Designing a minibinder for a Thermoprotei nucleotidyltransferase domain

A tryptophan, the largest side chain in the binding site, sits on a helix of the target, a polymerase beta nucleotidyltransferase domain-containing protein from Thermoprotei. Around it, nonpolar side chains mix with charged ones.

Target sequence: MDLSNFPWKVHNVRFAILFGSRVTGRGFRWDWDFAVYFSDFKLEYIAGLVYALSKHLNVREDMIDIVPLNLFDDLPCALVLKILNGKVVFYDDEEFYSRQWLRMMGICLDFVVDYEKLKIHETQLKAVERVLK

Starting binder sequence: ESEARKKMKKIVAEKPELYEEFLRFILARYYGIDDEDLSLDEMLDIFEESGILEIILNALEKPRKNLN

Predicted structure:
Amino acid sequence: MDLSNFPWKVHNVRFAILFGSRVTGRGFRWDWDFAVYFSDFKLEYIAGLVYALSKHLNVREDMIDIVPLNLFDDLPCALVLKILNGKVVFYDDEEFYSRQWLRMMGICLDFVVDYEKLKIHETQLKAVERVLK
Amino acid sequence: ESEARKKMKKIVAEKPELYEEFLRFILARYYGIDDEDLSLDEMLDIFEESGILEIILNALEKPRKNLN
Repeated sequence: MDLSNFPWKVHNVRFAILFGSRVTGRGFRWDWDFAVYFSDFKLEYIAGLVYALSKHLNVREDMIDIVPLNLFDDLPCALVLKILNGKVVFYDDEEFYSRQWLRMMGICLDFVVDYEKLKIHETQLKAVERVLK
Repeated sequence: ESEARKKMKKIVAEKPELYEEFLRFILARYYGIDDEDLSLDEMLDIFEESGILEIILNALEKPRKNLN
């Protein structure tokens, strides 16, 4: 896997995360799944990136999937958590990447917690009252 | 004091501004607390008393390699 020379910045990418079968090493169909944050997102950037990655990796375009993280609000947290367990392959600004990663994890933290069993509103209020007295 | 609290403090110490901002985001989103004057220890007290400190810690530990 040689993505070190891929010109992510030319394709308006701020950071990219490889996830799915290429990270787990499982399965017979080895799709290249990338989650990508674009600097100025436009839908045509996805097609251009798929083409460029297909030529760089020498695979068909239908073996490459791009999930645009700019549209985070439309992504289910089950998918987001898989992405966040992936391997970062590029960023142009480490601090920007880290803040976005943590924000996405923070927003999807609810998905890993069973709020039906925790009575969260009452418990949170009591904890706040104890600490802030 | 607790192992989870000690581990969280070590993580925060690596990049205090980044991780304290994250913990304040959690407080604002899930507790409705927007108080920038809370110290790290006060925030951790709230998380420990509410029982989510270990959940937060576990969410950070595995993928923290990807941040560093």

All structures and outcomes here are computational predictions, not measured results. The binder has 68 residues, so every higher residue number below belongs to the target. At the start, the binder's second helix lies along target Leu102, Ile107 and Leu109, its third reaches Val131, and its fourth meets Trp101, Met105 and Val113. Each design is made from the best one so far, called the parent, and compared with it.

1. What does arginine in place of Glu42 do in the binder's third helix? Result: The calculation has no real preference, and the parent stays. The glutamate only grazes target Val131 and the arginine finds no lasting partner, which probably explains why reversing the charge matters so little.

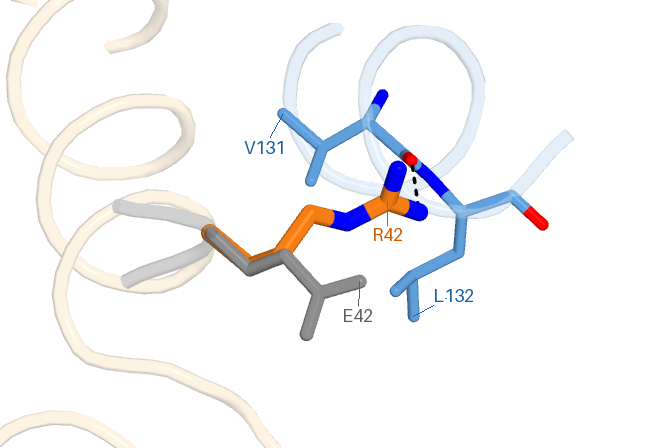
Arginine (orange) in place of Glu42 (gray), with target Val131 and Leu132 (blue). Here and below, any dashes link polar atoms that lie close in one sampled model; a bond that most other predictions lack is treated as absent in the text.

2. How does the second helix respond to valine in place of Arg29 and histidine in place of Tyr31? Result: The pair is strongly disfavored. In the parent, Arg29 rests against target Ile107 and Tyr31 against Gln124. Shorter side chains could lose that reach, and valine suits helices poorly, but the new binder cannot be placed reliably enough to test either idea.

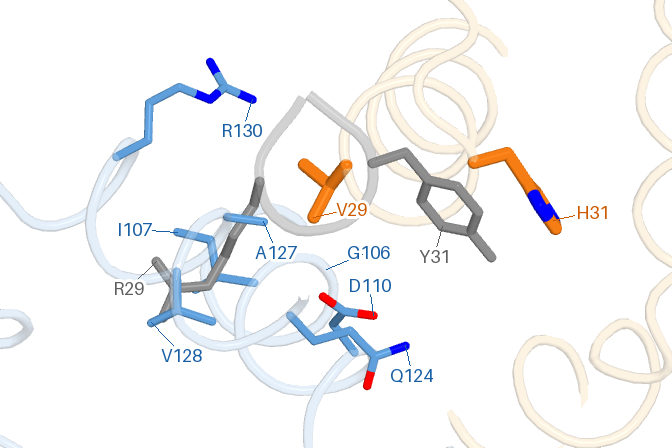
Valine in place of Arg29 and histidine in place of Tyr31, with target Ile107 and Gln124.

3. What follows from aspartate in place of Phe25, in the second helix, and histidine in place of Pro63, in the fourth? Result: The calculation strongly favors this design, which becomes the parent. Where proline touches only target Trp101, histidine lies against Ser98, Trp101 and Leu102 and hydrogen-bonds to Ser98. Binder Lys62 gains contacts with Asn85 and Trp101, while Leu67 leaves Ser98, Trp101 and Leu102 for Tyr91. Asp25 gives up the phenylalanine's packing against Gly106 and Ile107. The histidine's contacts and the removal of a helical proline plausibly drive the gain, though neither replacement is tested alone.

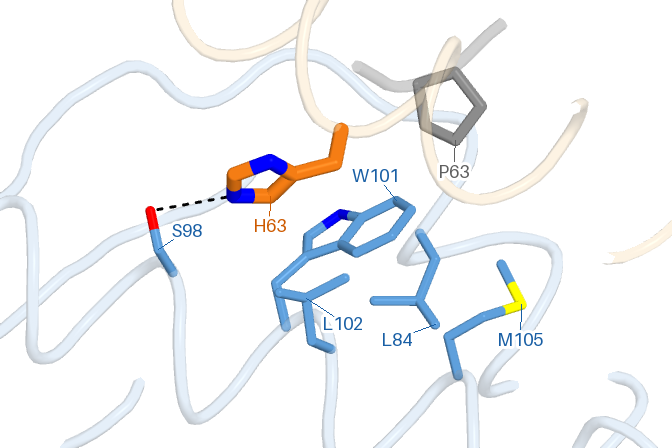
Histidine in place of Pro63, with target Ser98, Trp101 and Leu102.

4. What happens with tryptophan in place of Leu18, in the second helix, and histidine in place of Lys62, in the fourth? Result: The prediction is about level, so neither is kept. Tryptophan retains target Ser98 but trades Arg99 and Leu102 for Glu94 and Glu95, and binder Lys15 loses its salt bridge. His62 hydrogen-bonds to the backbone of Leu84, Asn85 and Gly86 but lacks the lysine's contact with Trp101. Gains and losses may cancel.

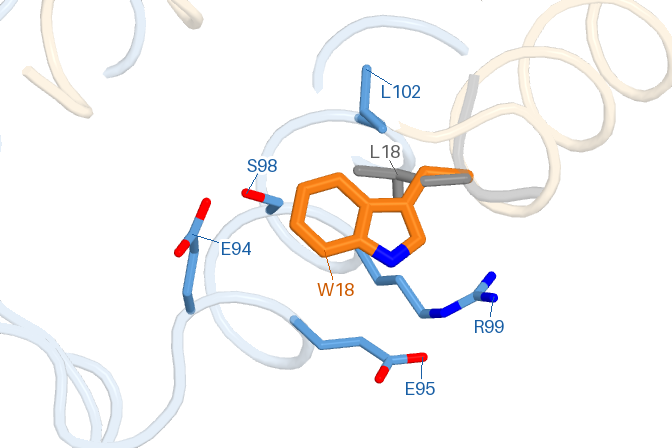
Tryptophan in place of Leu18, with target Glu94, Glu95 and Ser98, the old binder overlaid on the new pose.

5. How does the binder fare with valine in place of both Arg29 and His63? Result: This is expected to hurt badly. It removes the arginine that meets target Ile107 and the histidine that bonds to Ser98, and no trustworthy arrangement of the complex emerges. Both designs containing Val29 behave this way, which casts suspicion on it, although each carries a second replacement.

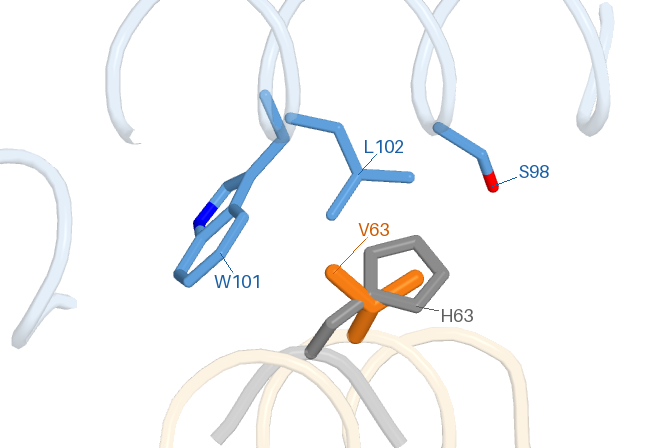
Valine in place of His63, with target Ser98, Trp101 and Leu102.

6. What comes of arginine in place of Lys15, in a loop, and phenylalanine in place of Tyr19, in the second helix? Result: Little change is expected, and the parent stands. Arginine keeps the salt bridge to target Glu94, adds one to Glu95 and hydrogen-bonds to Ser98, all without evident benefit. Phenylalanine covers Leu102 as tyrosine does, suggesting that the hydroxyl is dispensable.

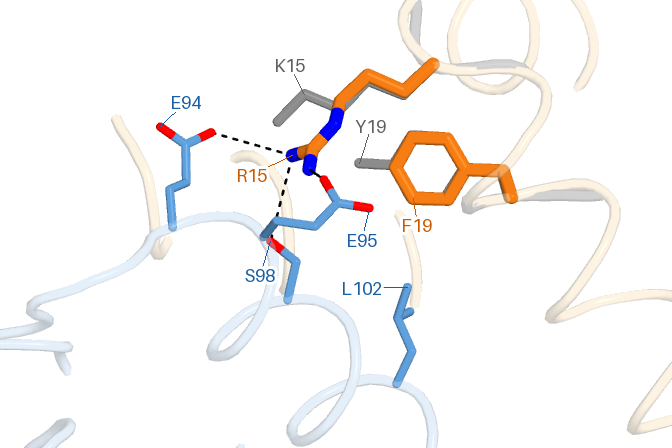
Arginine in place of Lys15 and phenylalanine in place of Tyr19, with target Glu94, Glu95 and Leu102, the old binder overlaid on the new pose.

7. What about tryptophan in place of Ile55, in the fourth helix, and phenylalanine in place of Leu67, in the tail? Result: The calculation heavily disfavors them. Tryptophan adds target Met105 and Val112 to the isoleucine's partners, Leu109 and Val113. Phenylalanine meets the same Tyr91, Glu94 and Tyr97 as leucine. The contacts do not explain the drop, though either ring might be too bulky.

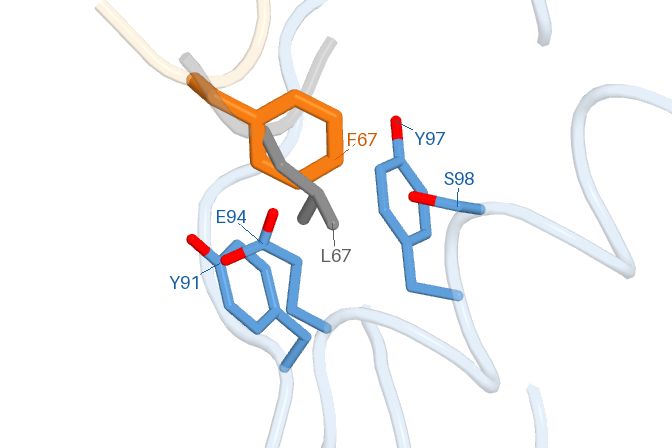
Phenylalanine in place of Leu67, with target Tyr91, Glu94 and Tyr97.

8. How does the fourth helix take glycine in place of Ile55 and phenylalanine in place of Asn66? Result: Together they are expected to hurt greatly. Glycine has no side chain to cover target Leu109 and Val113, and it tends to loosen helices. Phenylalanine settles against Asn85 and Gly86, in a region the asparagine only brushes, while binder Leu67 loses Tyr91. Lost nonpolar packing is a likely cause, but the two replacements cannot be separated.

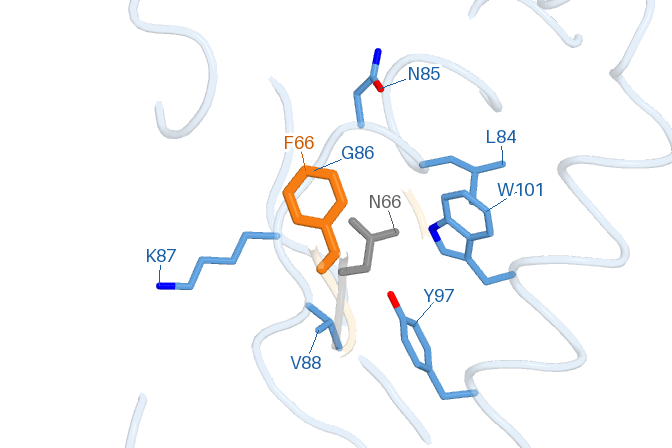
Phenylalanine in place of Asn66, with target Asn85 and Gly86.

9. What does tyrosine in place of Arg29 do by itself? Result: It is disfavored. The ring still lies against target Ile107, and binder Ser50 even gains a contact with Thr123, so the contacts offer no clear reason. Arginine's flexibility or positive charge may suit this spot near the acidic Asp110.

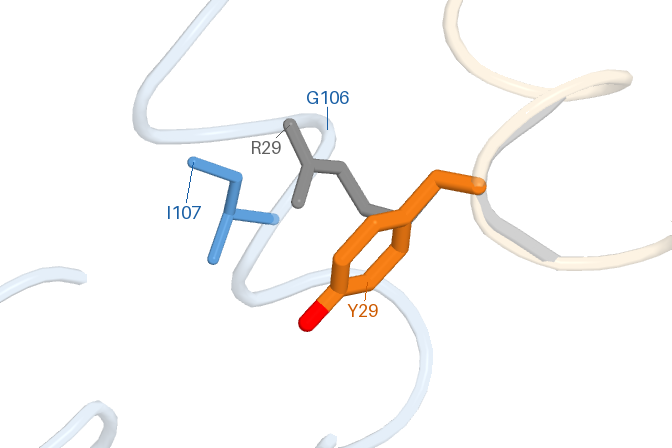
Tyrosine in place of Arg29, with target Gly106 and Ile107, the old binder overlaid on the new pose.

10. What is the effect of phenylalanine in place of Leu18 and asparagine in place of Tyr30, both in the second helix? Result: The pair is expected to hurt. Phenylalanine keeps the leucine's partners and adds target Glu95. Asparagine touches Leu109 and hydrogen-bonds to Asp110, but lacks the tyrosine's bonds to the backbone of Gly106 and Ile107. Elsewhere, binder Lys15 loses Glu94, Lys62 loses Trp101 and His63 loses Leu102, so the cost may be spread across the interface.

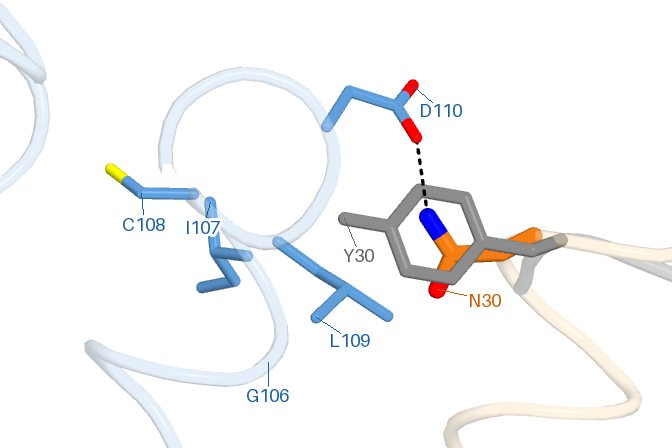
Asparagine in place of Tyr30, with target Gly106, Ile107, Leu109 and Asp110.

11. What do two loop replacements do, serine in place of Glu1 and histidine in place of Lys15? Result: The calculation is essentially indifferent, and neither is carried forward. Position 1 makes no lasting contact in either form. His15 gives up the salt bridge to target Glu94 and only skims Glu95, suggesting that this bridge contributes little.

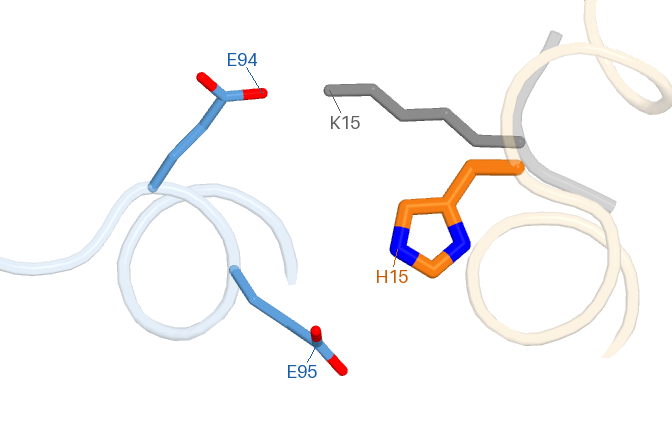
Histidine in place of Lys15, with target Glu94 and Glu95.

12. How does leucine in place of Ile55 compare? Result: It is expected neither to help nor to hurt, so isoleucine stays. Leucine preserves the packing against target Leu109 and Val113 and adds Val112, while binder Asn66 gains a hydrogen bond to Tyr97. Taken with the glycine and tryptophan designs, this suggests that a medium-sized nonpolar side chain fits here.

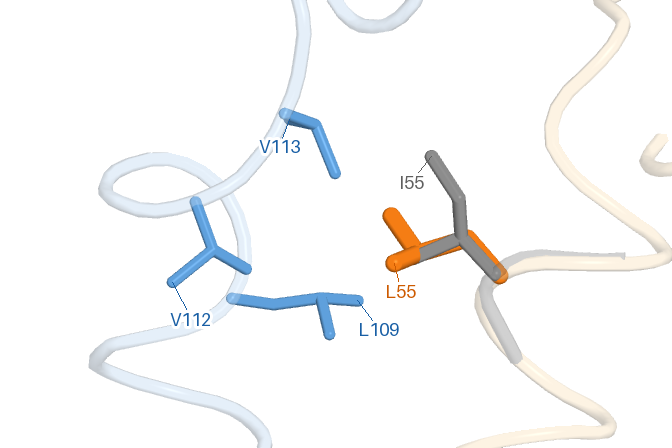
Leucine in place of Ile55, with target Leu109, Val112 and Val113, the old binder overlaid on the new pose.

13. What follows from tyrosine in place of Lys15 and, in the second helix, valine in place of Phe22? Result: This design is sharply disfavored. Tyrosine exchanges the salt bridge to target Glu94 for packing and a hydrogen bond with Glu95. Valine still touches Leu102, but offers less nonpolar surface than phenylalanine. Since position 15 tolerates arginine and histidine, losing the Phe22 ring is the likelier cause, though this remains unproven.

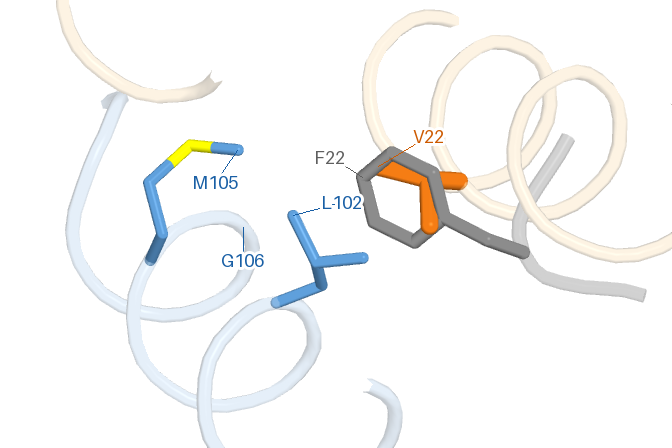
Valine in place of Phe22, with target Leu102, Met105 and Gly106.

14. What happens with valine in place of Tyr30 and, in the fourth helix, phenylalanine in place of Ala59? Result: The combination is favored and becomes the parent. Alanine reaches only target Met105, whereas phenylalanine nestles among Leu81, Leu84, Asn85, Trp101, Met105, Val112 and Glu116. The binder shifts, bringing its Phe22 to Met105, Ile52 to Val113 and Ile55 to Glu116, while shedding some packing around Ser98, Trp101 and Leu102. Val30 keeps Leu109 but none of the tyrosine's hydrogen bonds. Filling a largely nonpolar pocket probably outweighs those losses, although Phe59 is not tested alone.

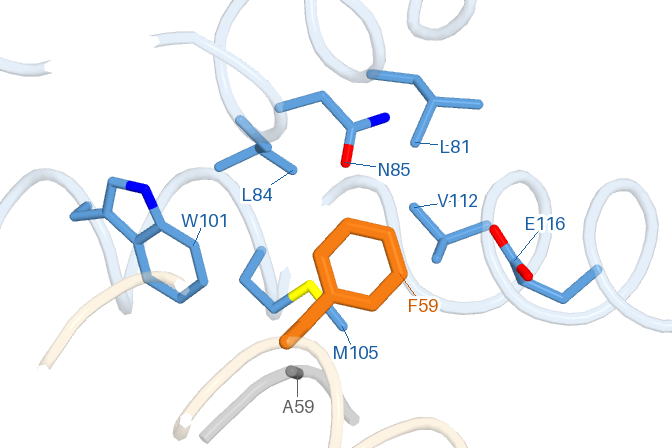
Phenylalanine in place of Ala59, with target Leu81, Leu84, Trp101, Met105 and Val112.

15. What does arginine in place of Val30 do? Result: It is expected to help, and this design becomes the parent. Arginine leaves the valine's partner, target Leu109, to form a salt bridge with Asp110 and lie along Val113. Binder Ile55 also gains Lys117. Pairing with the aspartate appears to be worth more than any repulsion between the arginine and that nearby lysine.

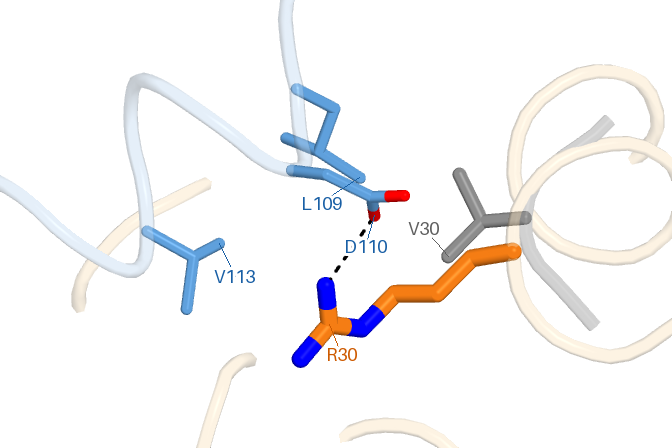
Arginine in place of Val30, with target Leu109, Asp110 and Val113.

16. How do phenylalanine in place of Arg30 and glutamine in place of Asn66 fare? Result: The calculation disfavors them. Phenylalanine rests against target Leu109 and Asp110 but cannot form a salt bridge, and binder Ile55 loses Lys117. Glutamine keeps the asparagine's bond to the Gly86 backbone and adds bonds to Tyr97 and the Val88 backbone. These additions apparently fail to make up for the lost charge pair.

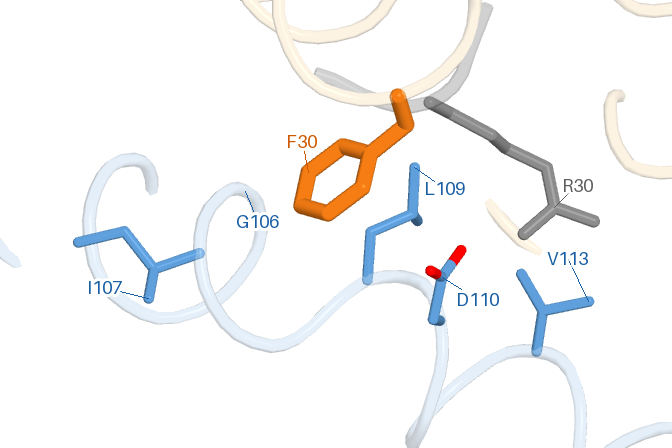
Phenylalanine in place of Arg30, with target Leu109, Asp110 and Val113.

17. What about proline in place of Arg30 and leucine in place of Lys62? Result: These replacements are expected to hurt. Proline loses target Asp110 and Val113 and may distort the second helix. Leucine stays against Asn85 but cannot supply the lysine's hydrogen bond, and binder Ile55 again loses Lys117. Each replacement removes a polar interaction, so both could contribute.

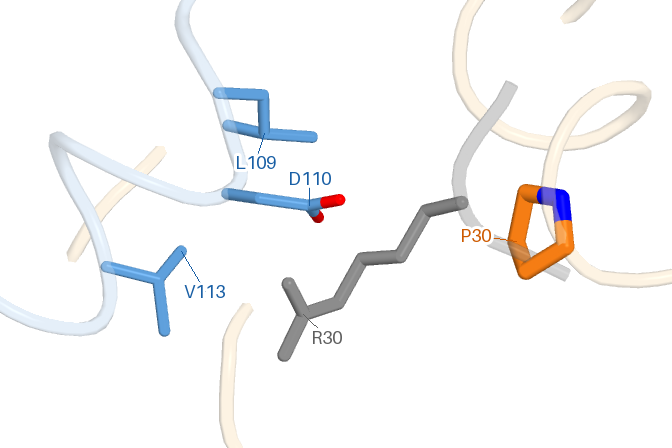
Proline in place of Arg30, with target Leu109, Asp110 and Val113.

18. With arginine now next door, what does tyrosine in place of Arg29 do? Result: It is disfavored here too, and the parent stays. Arginine lies against target Ile107, whereas tyrosine makes only glancing contact with Gly106, Ile107 and Asp110. Two parents giving the same answer support a preference for the flexible, charged side chain.

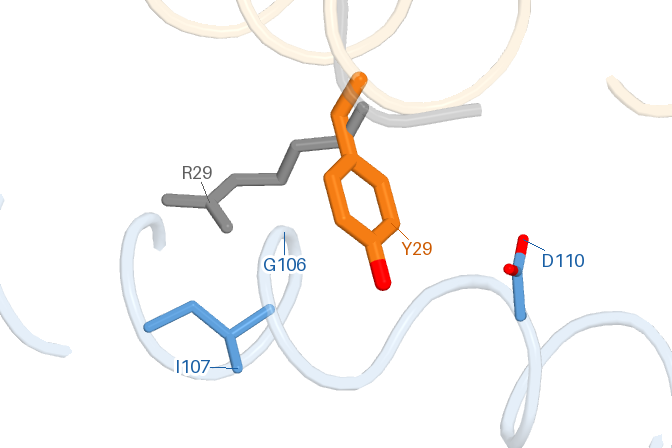
Tyrosine in place of Arg29, with target Gly106, Ile107 and Asp110.

The best overall is design 15, strongly favored over the start and with a confidently predicted interface. It carries aspartate in place of Phe25, arginine in place of Tyr30, phenylalanine in place of Ala59 and histidine in place of Pro63.

Final binder sequence: ESEARKKMKKIVAEKPELYEEFLRDILARRYGIDDEDLSLDEMLDIFEESGILEIILNFLEKHRKNLN

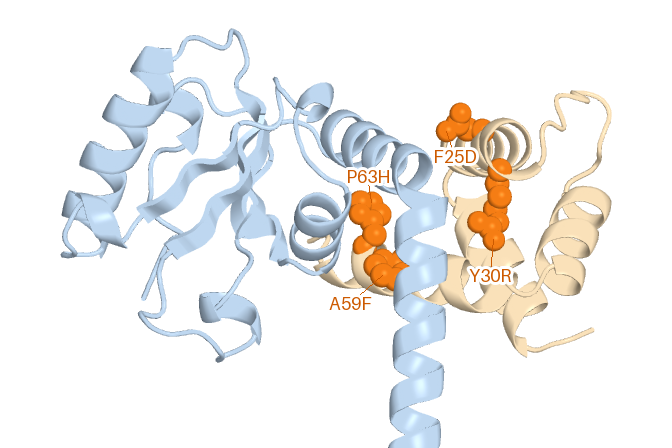
The final complex, with the target pale blue, the binder pale orange and side chains that differ from the start as orange spheres.

The predictions favor a binder that covers the target's nonpolar stretch from Trp101 to Val113 and pairs with the polar groups beside it. On the binder's fourth helix, that means phenylalanine at 59 for the pocket by Trp101 and Met105, histidine at 63 to bond with Ser98, and isoleucine or leucine at 55 against Val113. On the second helix, it means phenylalanine at 22 over Leu102 and Met105, arginine at 29 against Ile107, and arginine at 30 opposite Asp110. Single replacements support the two arginines, while the case for positions 22, 59 and 63 rests on paired ones.

The calculation disfavors designs with tyrosine or valine at 29, phenylalanine or proline in place of Arg30, valine at 22 or 63, or glycine or tryptophan at 55, though most of these come with a second replacement. Designs that add polar contacts at the rim, through binder positions 15 or 66, show no predicted gain.